# A minibinder against Mp1p-like protein 3

The target was Mp1p-like protein 3 from Talaromyces marneffei.

Target sequence: MKFLPTLIIFGLSAQALGSSYVDYHATKDRRDIHIYELVISGIRDLLDQLNLDIHNYTGGDPSYLLADFERIMHTINQGIPIIRSQPSLDDNETGLFIHYVQIKFEDPIRWAIEALIKKRDSLVTAGFGSPILQSLQRLEVAFEDLRDTVSEQIVRERINFFNAVFNEVVILVLQRGITAFAGPIPTSTGASTASTTIAPPTFTGATSIN

Starting binder: LEIFVFKDDDKVWFYFFKEKDNGARLVKVRLDDIRDPFRVEIRIDRDGDRAFVRVRDGDRVIRFRVDLR

Folding the sequences together gives this model.
């Protein structure tokens, strides 16, 4: 039997909140968002291939990594009109899809960027520092386009939540890679006042229990 | 303050999202090996600066705190 994610609680006030009891009993039919999920999983598959190829790079010609980046960007660009052609998501479908995106993108993007940074000196020595930087910059633009396209298709009240999740797991991670390949000094993203300030870092997905 | 709780197979995910005047605070927590049925109790302090979560899964009780400042 498949378990389907269930959105349980949202939108609480500090003064009004007591204890909330929830039962696992309400699930949305996943086929209602299936096409959205296929687009995301197709991108995830290529991120998995990129990770494998970065891991296997030990020096020499890294041009196949550039091909991996191109395939990811191409698949994102193909997915955008597919997502636009789908019915908009209701609030429950929106929550399920945001969770799906977070689950599918967080680890492989973090792993890929961490691995690229670790192999930066080898890639630069091979003459591929600038090509990798350009690929990362183009990939950021493609993912921003995907984010904005999804934002058109979800409940308006959840767009800021979605953008915060997407920026944390995708955009800010890509920017760390861009900073690493652009030079030795990380650039603060300017004023932190307007940005999505995620708890520093913090504790990503901590399962810690007090 | 928005709280989203997802049960996904044997995992329970929490998202705490608080918009502020100059940004937002997002905190994510995952609990593993949670069985059906389960109960979630969430208490927010008066100022909305902390959330206290208690999850019961049969005889097992898991507690954690989230800083929303």
């Amino acid at each position: 039997m498949k378990f389907l994610p269930t959105l349980i609680i949202f939108g609480l006030s500090a003064q009004a909140l007591g204890s909330s009891y929830v039962d696992y009993h309400a699930t949305k039919d996943r086929r209602d968002i299936h096409i959205y999920e296929l687009v995301i999983s197709g991108i995830r598959d290529l991120l998995d291939q990129l990770n494998l190829d970065i891991h296997n790079y030990t020096g020499g010609d890294p041009s196949y990594l550039l091909a991996d980046f191109e395939r990811i960007m191409h698949t994102i660009n193909q997915g955008i009109p597919i997502i636009r052609s789908q019915p908009s998501l209701d609030d429950n479908e929106t929550g399920l899809f945001i969770h799906y995106v977070q689950i599918k993108f967080e680890d492989p993007i973090r792993w890929a960027i961490e691995a690229l940074i670790k192999k930066r000196d080898s890639l630069v020595t091979a003459g591929f520092g600038s090509p990798i930087l350009q690929s990362l910059q183009r990939l950021e633009v493609a993912f921003e386009d995907l984010r904005d396209t999804v934002s058109e298709q979800i409940v308006r009240e959840r767009i800021n939540f979605f953008n915060a999740v997407f920026n944390e797991v995708v955009i800010l991670v890509l920017q760390r890679g861009i900073t690493a390949f652009a030079g030795p000094i990380p650039t603060s993203t300017g004023a932190s006042t307007a940005s999505t300030t995620i708890a520093p870092p913090t504790f990503t997905g901590a399962t810690s229990i007090n | 303050l928005e709280i989203f709780v997802f049960k996904d197979d044997d995992k329970v995910w929490f998202y705490f999202f608080k918009e502020k005047d100059n940004g937002a605070r997002l905190v994510k927590v995952r609990l593993d090996d949670i069985r059906d049925p389960f109960r979630v109790e969430i208490r927010i302090d008066r100022d909305g600066d902390r959330a206290f979560v208690r999850v019961r899964d049969g005889d097992r009780v898991i507690r954690f705190r989230v800083d929303l400042r």

All structures and binding outcomes were predictions drawn from computed interfaces, not measurements.

## The binder's first strand

The first candidate put leucine in place of Lys7, glycine in place of Asp36 and glutamine in place of Ile44; predicted affinity was about level. Like lysine, Leu7 made a backbone hydrogen bond to target Thr6 and packed against target Tyr24. The starting design remained the parent.

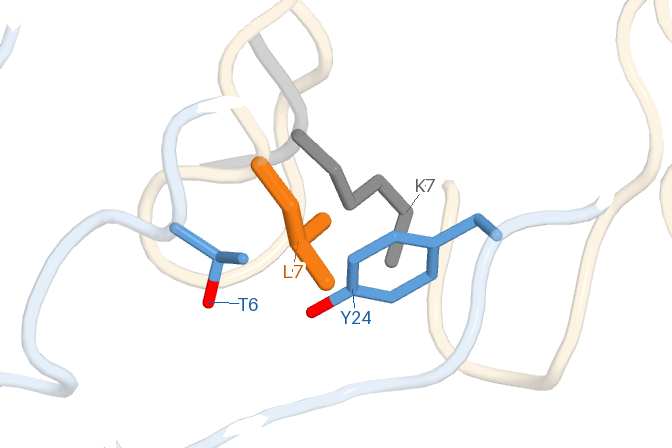
Leucine (orange) in place of binder Lys7 (gray), with target Thr6 and Tyr24 (blue). Each close-up shows one of several predicted models, with close polar atoms joined by dashes; the text follows the consensus of the predictions, so the two can differ.

Carrying arginine in place of Leu1, leucine in place of Phe6 and valine in place of Leu31, the binder was expected to attach less firmly. Leu6 still reached target Leu7, Leu96 and His99 but no longer Gly95, and some packing elsewhere disappeared.

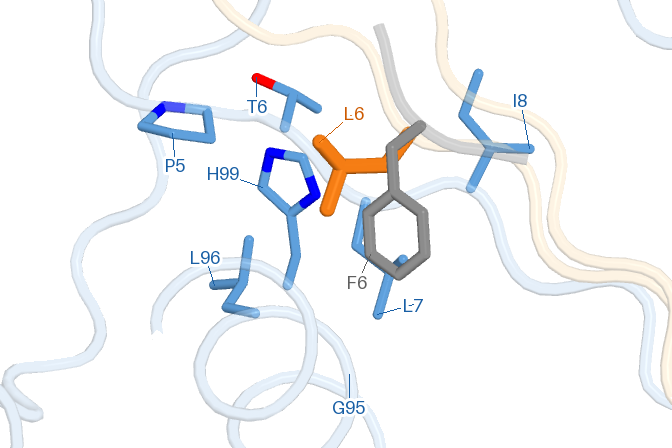
Leucine in place of binder Phe6, with target Leu7, Gly95, Leu96 and His99.

The predicted outcome of phenylalanine in place of Leu1, methionine in place of Ile3 and threonine in place of Phe4 was a loss of binding. New backbone hydrogen bonds formed, but apparently could not offset the loss of Phe4's packing against target Arg158 and Phe161 and of binder Glu2's salt bridge to Arg158.

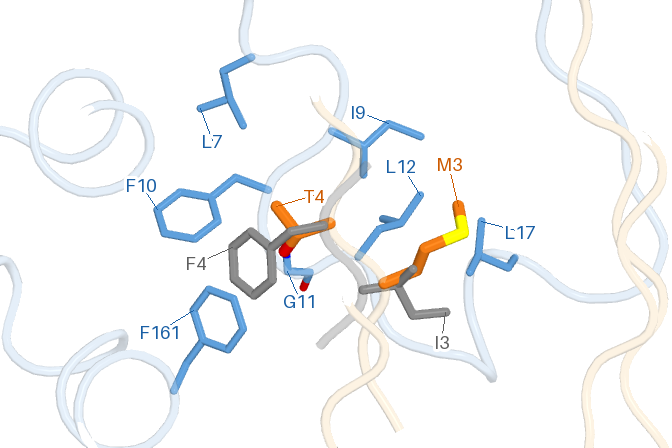
Threonine and methionine in place of binder Phe4 and Ile3, with target Phe10, Leu17 and Phe161.

With glutamine in place of Glu2, phenylalanine in place of Val40 and aspartate in place of Glu41, predicted affinity rose. In a shifted pose, Gln2 exchanged the salt bridge for hydrogen bonds to target Arg158 and the Glu157 backbone; an amide can donate as well as accept such bonds. The larger Phe40 reached target Ile8. This candidate became the parent.

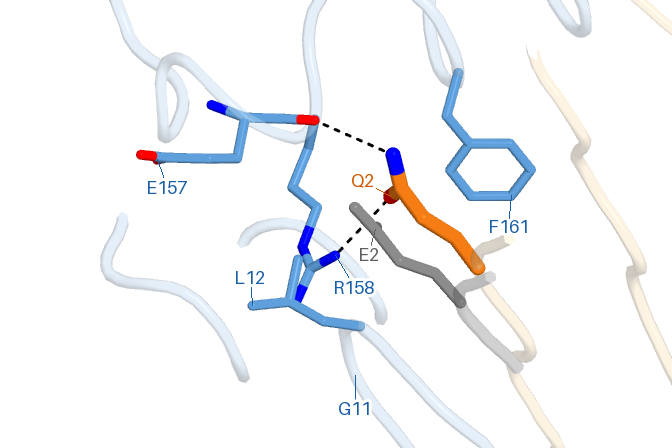
Glutamine in place of binder Glu2, with target Glu157, Arg158 and Phe161.

## The sheet and its margins

Carrying methionine in place of Arg25 and proline in place of Leu31, the binder was predicted to hold less firmly. Neither position had a lasting target contact, yet the pose moved and binder Lys28 stopped packing against target Gln102. Proline, which lacks a backbone NH, may have disturbed the third strand.

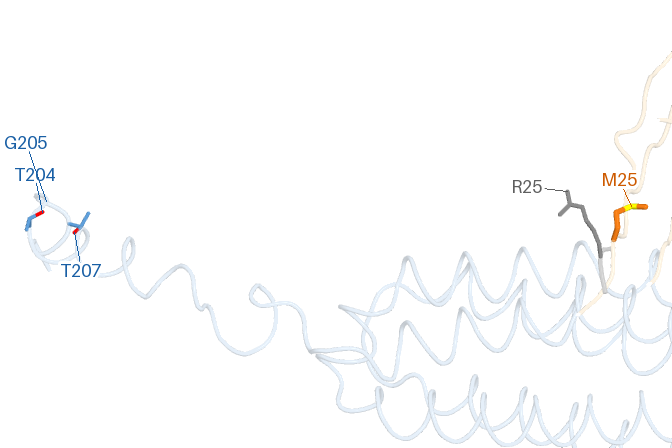
Methionine in place of binder Arg25, with target Thr204, Gly205 and Thr207.

Leucine in place of both Phe4 and Val12, with arginine in place of Pro37, brought a predicted gain in binding. As the binder resettled, Leu4 kept target Phe161 and traded Arg158 for Gly95 and Ile98, suggesting a better fit between the helices. Arg37 hydrogen-bonded to target His25, while Leu12 stayed outside the interface. All three mutations were carried forward.

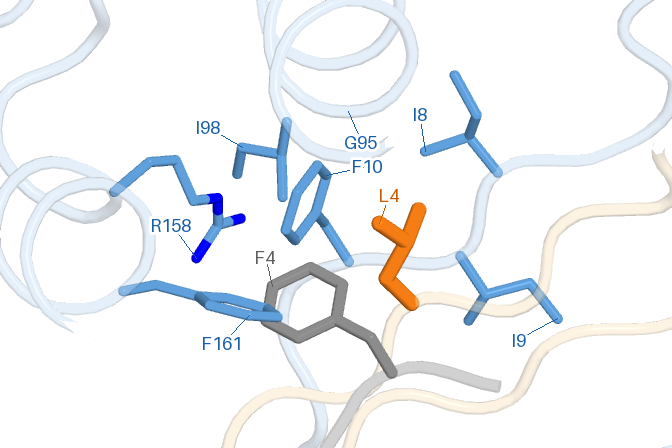
Leucine in place of binder Phe4, with target Gly95, Ile98 and Phe161.

With leucine in place of Lys7 and lysine in place of Asp41, computed affinity fell. Unlike in the first candidate, Leu7 lost the backbone bond to target Thr6, and binder Arg39 let go of target Tyr21. The accompanying change of pose may have mattered more than leucine itself.

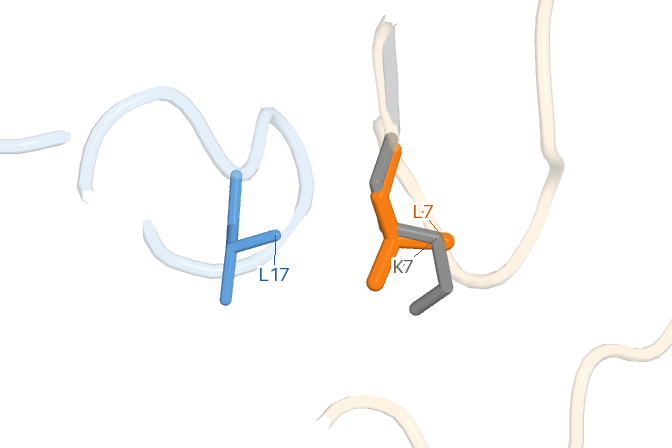
Leucine in place of binder Lys7, with target Leu17 and the parent overlaid on the new pose.

Carrying tyrosine in place of Gln2 and leucine in place of Phe6, the binder was expected to attach more weakly. In an altered pose, Tyr2 lacked glutamine's hydrogen bonds to target Glu157 and Arg158. Leu6 kept target His99 but lost Pro5 and Leu96, so either mutation could have contributed.

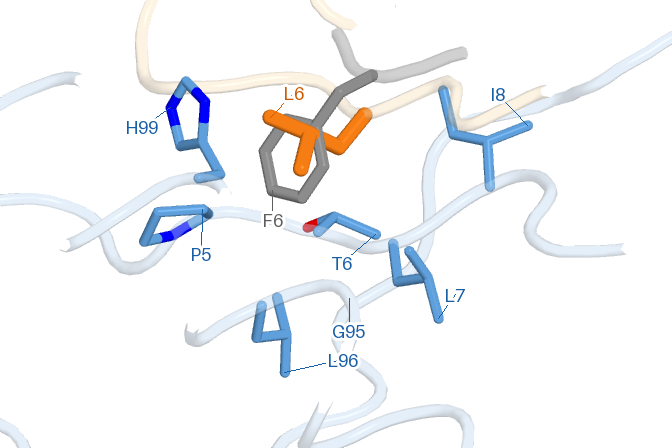
Leucine in place of binder Phe6, with target Pro5, Leu96 and His99.

The predicted outcome of serine in place of Lys7, tyrosine in place of Phe17 and threonine in place of Ile42 was a large loss of binding. Local contacts did not explain it: Ser7 and Tyr17 kept their partners, and Thr42 gained a backbone bond to target Val22. The pose did shift, costing binder Arg39 its hydrogen bond to target Tyr21.

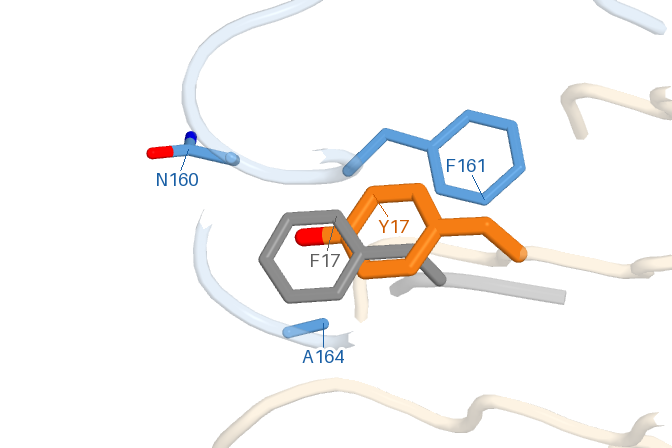
Tyrosine in place of binder Phe17, with target Asn160, Phe161 and Ala164.

## The paired strands and their flanks

With isoleucine in place of both Phe6 and Phe38, predicted affinity went up. The binder repositioned, and Ile6 lay against target Thr6, Leu7 and His99, while Ile38 only grazed the target. Binder Val5 gained packing with target Ile8 and Ile9 and a backbone bond to Ile9. Beta-branched residues favor extended backbones, so isoleucine may have improved the pairing of binder and target strands. This candidate became the parent.

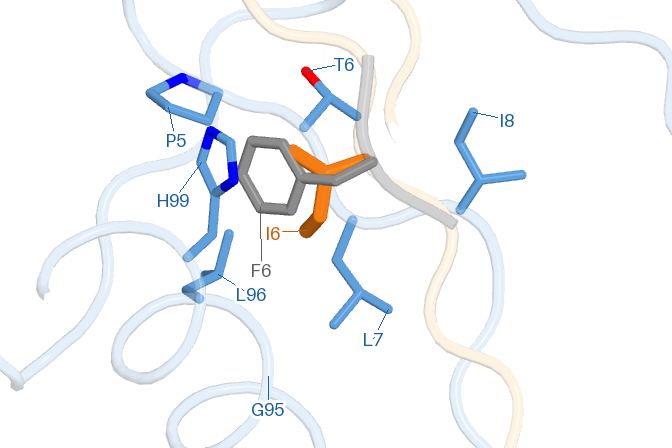
Isoleucine in place of binder Phe6, with target Thr6, Leu7 and His99.

Carrying tryptophan in place of Ile6, leucine in place of Asp36 and threonine in place of Asp41, the binder was predicted to attach far less firmly. Trp6 met target Leu96 and His99 but left Thr6 and Leu7, and binder Lys7 lost its backbone bond, as though the bulky ring had pried the strands apart. Thr41 also gave up contact with target Tyr21.

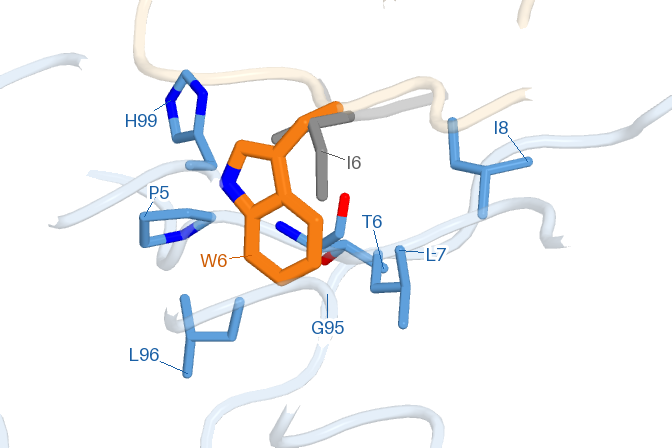
Tryptophan in place of binder Ile6, with target Thr6, Leu7, Leu96 and His99.

Lysine in place of Arg37 and glutamine in place of Arg43 led to a predicted loss of binding. Neither position engaged the target consistently in this parent or the candidate, and the contacts offered no explanation.

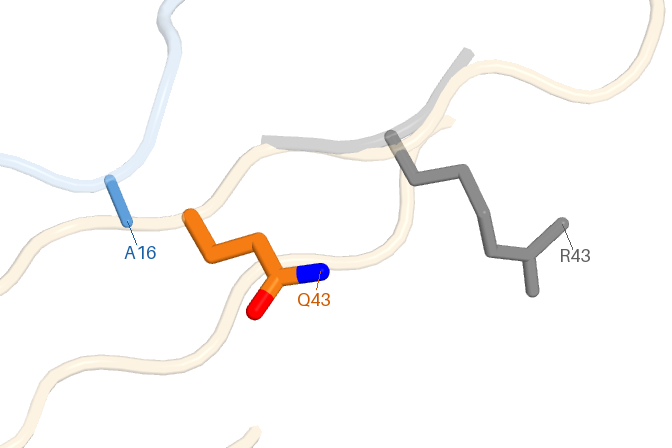
Glutamine in place of binder Arg43, with target Ala16 and the parent overlaid on the new pose.

With tyrosine in place of Gln2, glutamate in place of Lys7 and asparagine in place of Asp9, computed affinity dropped sharply. Tyr2 preserved most of glutamine's contacts but not the hydrogen bond to target Arg158, and Asn9 only brushed target Phe3. Glu7 kept its backbone bond despite the reversed charge. These modest changes did not fully explain so large a drop.

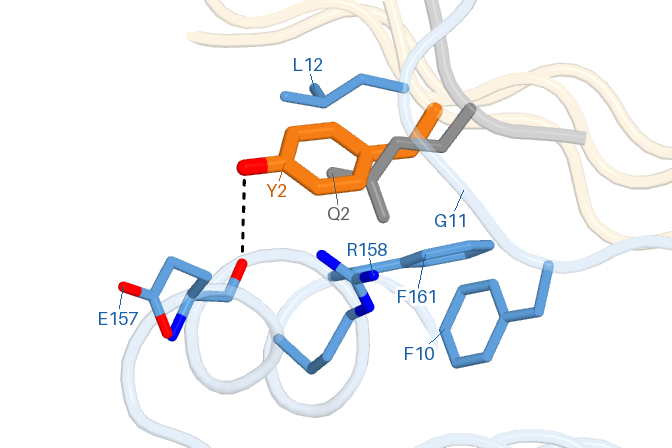
Tyrosine in place of binder Gln2, with target Leu12, Glu157, Arg158 and Phe161.

Carrying glutamine in place of Lys7, aspartate in place of Arg37 and lysine in place of Asp41, the binder was expected to hold less tightly. The contacts suggested otherwise: Gln7 added packing against target Ile8, and Lys41 exchanged contact with target Tyr21 for a salt bridge to Asp23.

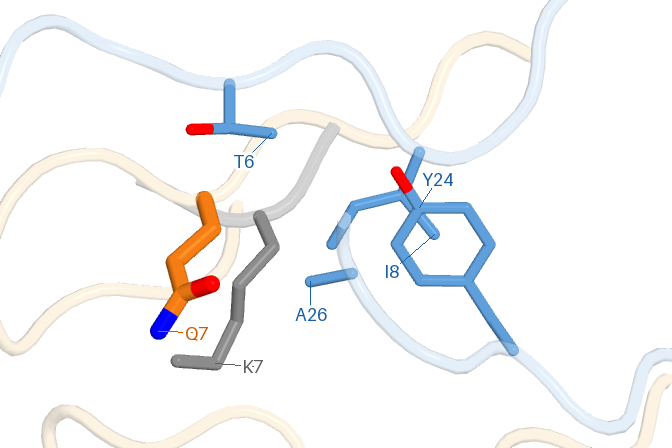
Glutamine in place of binder Lys7, with target Thr6, Ile8 and Tyr24.

The modelled outcome of arginine in place of Leu1, methionine in place of Leu4 and leucine in place of Val5 was weaker binding. Met4 and Leu5 kept the same partners, but binder Gln2 no longer packed against target Arg158 and Phe161. A more flexible methionine and the loss of valine's beta branch may have loosened the strand.

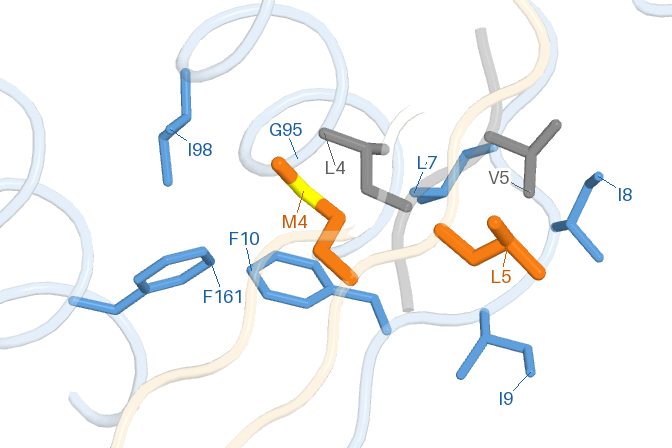
Methionine and leucine in place of binder Leu4 and Val5, with target Ile8, Ile9, Ile98 and Phe161.

## The face against the target helices

With glutamate in place of Asp8, leucine in place of Tyr15 and phenylalanine in place of Leu26, predicted affinity fell steeply. Lacking tyrosine's hydroxyl and reach, Leu15 lost the hydrogen bond to target His99 and the packing against Gln102. Glu8 no longer rested on target Pro5, nor binder Val5 on target Ile8 and Ile9.

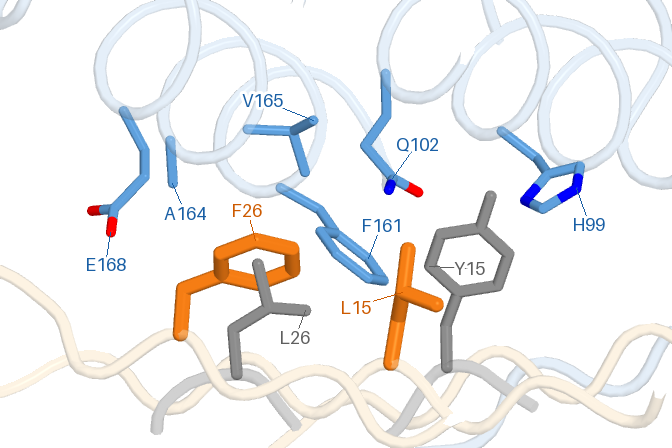
Phenylalanine and leucine in place of binder Leu26 and Tyr15, with target His99, Gln102, Phe161 and Val165.

Carrying isoleucine in place of Trp13, valine in place of Phe17 and leucine in place of Glu19, the binder was predicted to attach much less firmly. Ile13 lost target Gln102 and Ile103, Val17 lost target Asn160, and Leu19 could not keep glutamate's hydrogen bond to that asparagine. The smaller side chains at 13 and 17 probably covered the helices less well than the rings had.

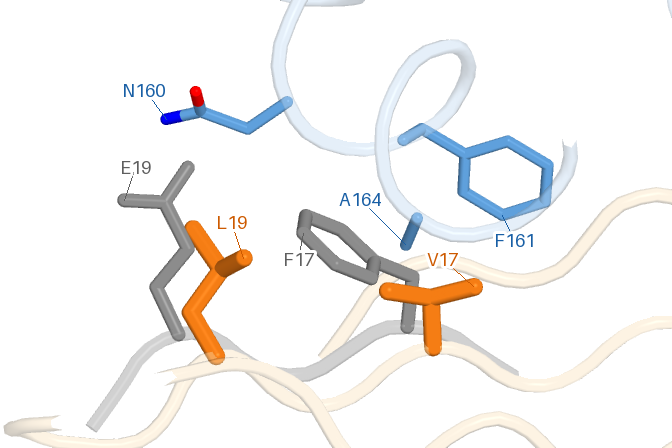
Valine and leucine in place of binder Phe17 and Glu19, with target Asn160, Phe161 and Ala164.

The predicted outcome of tryptophan in place of Leu4 and isoleucine in place of Tyr15 was a large loss of binding. The candidate could not be placed reliably on the target, leaving its contacts unknown. Crowding at position 4 and removal of the tyrosine hydroxyl were both plausible causes.

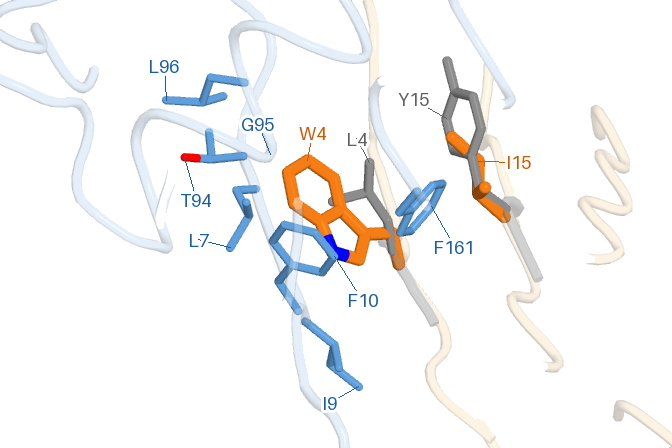
Tryptophan and isoleucine in place of binder Leu4 and Tyr15, overlaid on the parent's pose, with target Phe10, Gly95 and Phe161.

## The interface as a whole

The best design was the candidate that introduced Ile6 and Ile38, having inherited Gln2, Leu4, Leu12, Arg37, Phe40 and Asp41. It was predicted to bind far better than the starting design, through a confidently modelled interface.

Final binder: LQILVIKDDDKLWFYFFKEKDNGARLVKVRLDDIRDRIRFDIRIDRDGDRAFVRVRDGDRVIRFRVDLR

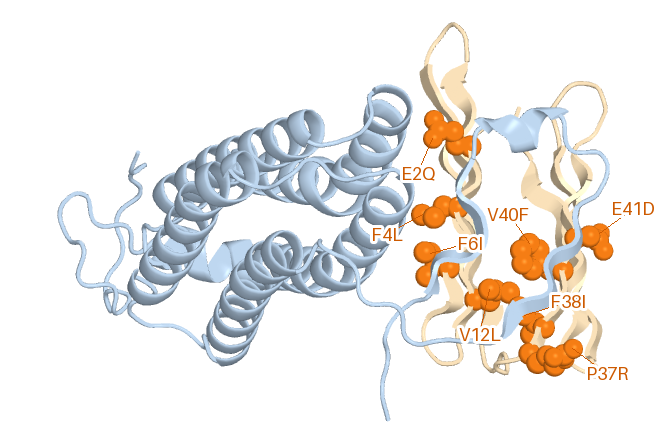
The final complex, with the target pale blue, the binder pale orange and side chains that differ from the start as orange spheres.

Because mutations always came in groups, preferences at single positions remained inferences. The predictions favored a first strand paired with target Thr6, Ile8 and Ile9 through the backbones of binder Val5 and Lys7. Medium-sized hydrophobic side chains suited this strand: leucine at 4, among target Leu7, Phe10, Gly95, Ile98 and Phe161, and isoleucine at 6, between the target strand and His99. Glutamine at 2 supplied hydrogen bonds to target Glu157 and Arg158.

Over the helices, the predictions favored keeping the binder's aromatic Trp13, Tyr15 and Phe17 beside Leu26. Polar links accompanied them, from binder Asp8 and Tyr15 to target His99, binder Glu19 to target Asn160, and binder Lys28 to target Gln102 and Glu168. On the fourth strand, binder Phe40 covered target Ile8 and Ile9, and binder Asp41 met target Tyr21.

The predictions went against candidates with tryptophan at 4 or 6, threonine or methionine at 4, leucine at 6, tyrosine at 2, proline at 31, or aliphatic replacements for the second strand's interface rings. An added salt bridge or backbone bond did not by itself assure stronger predicted binding.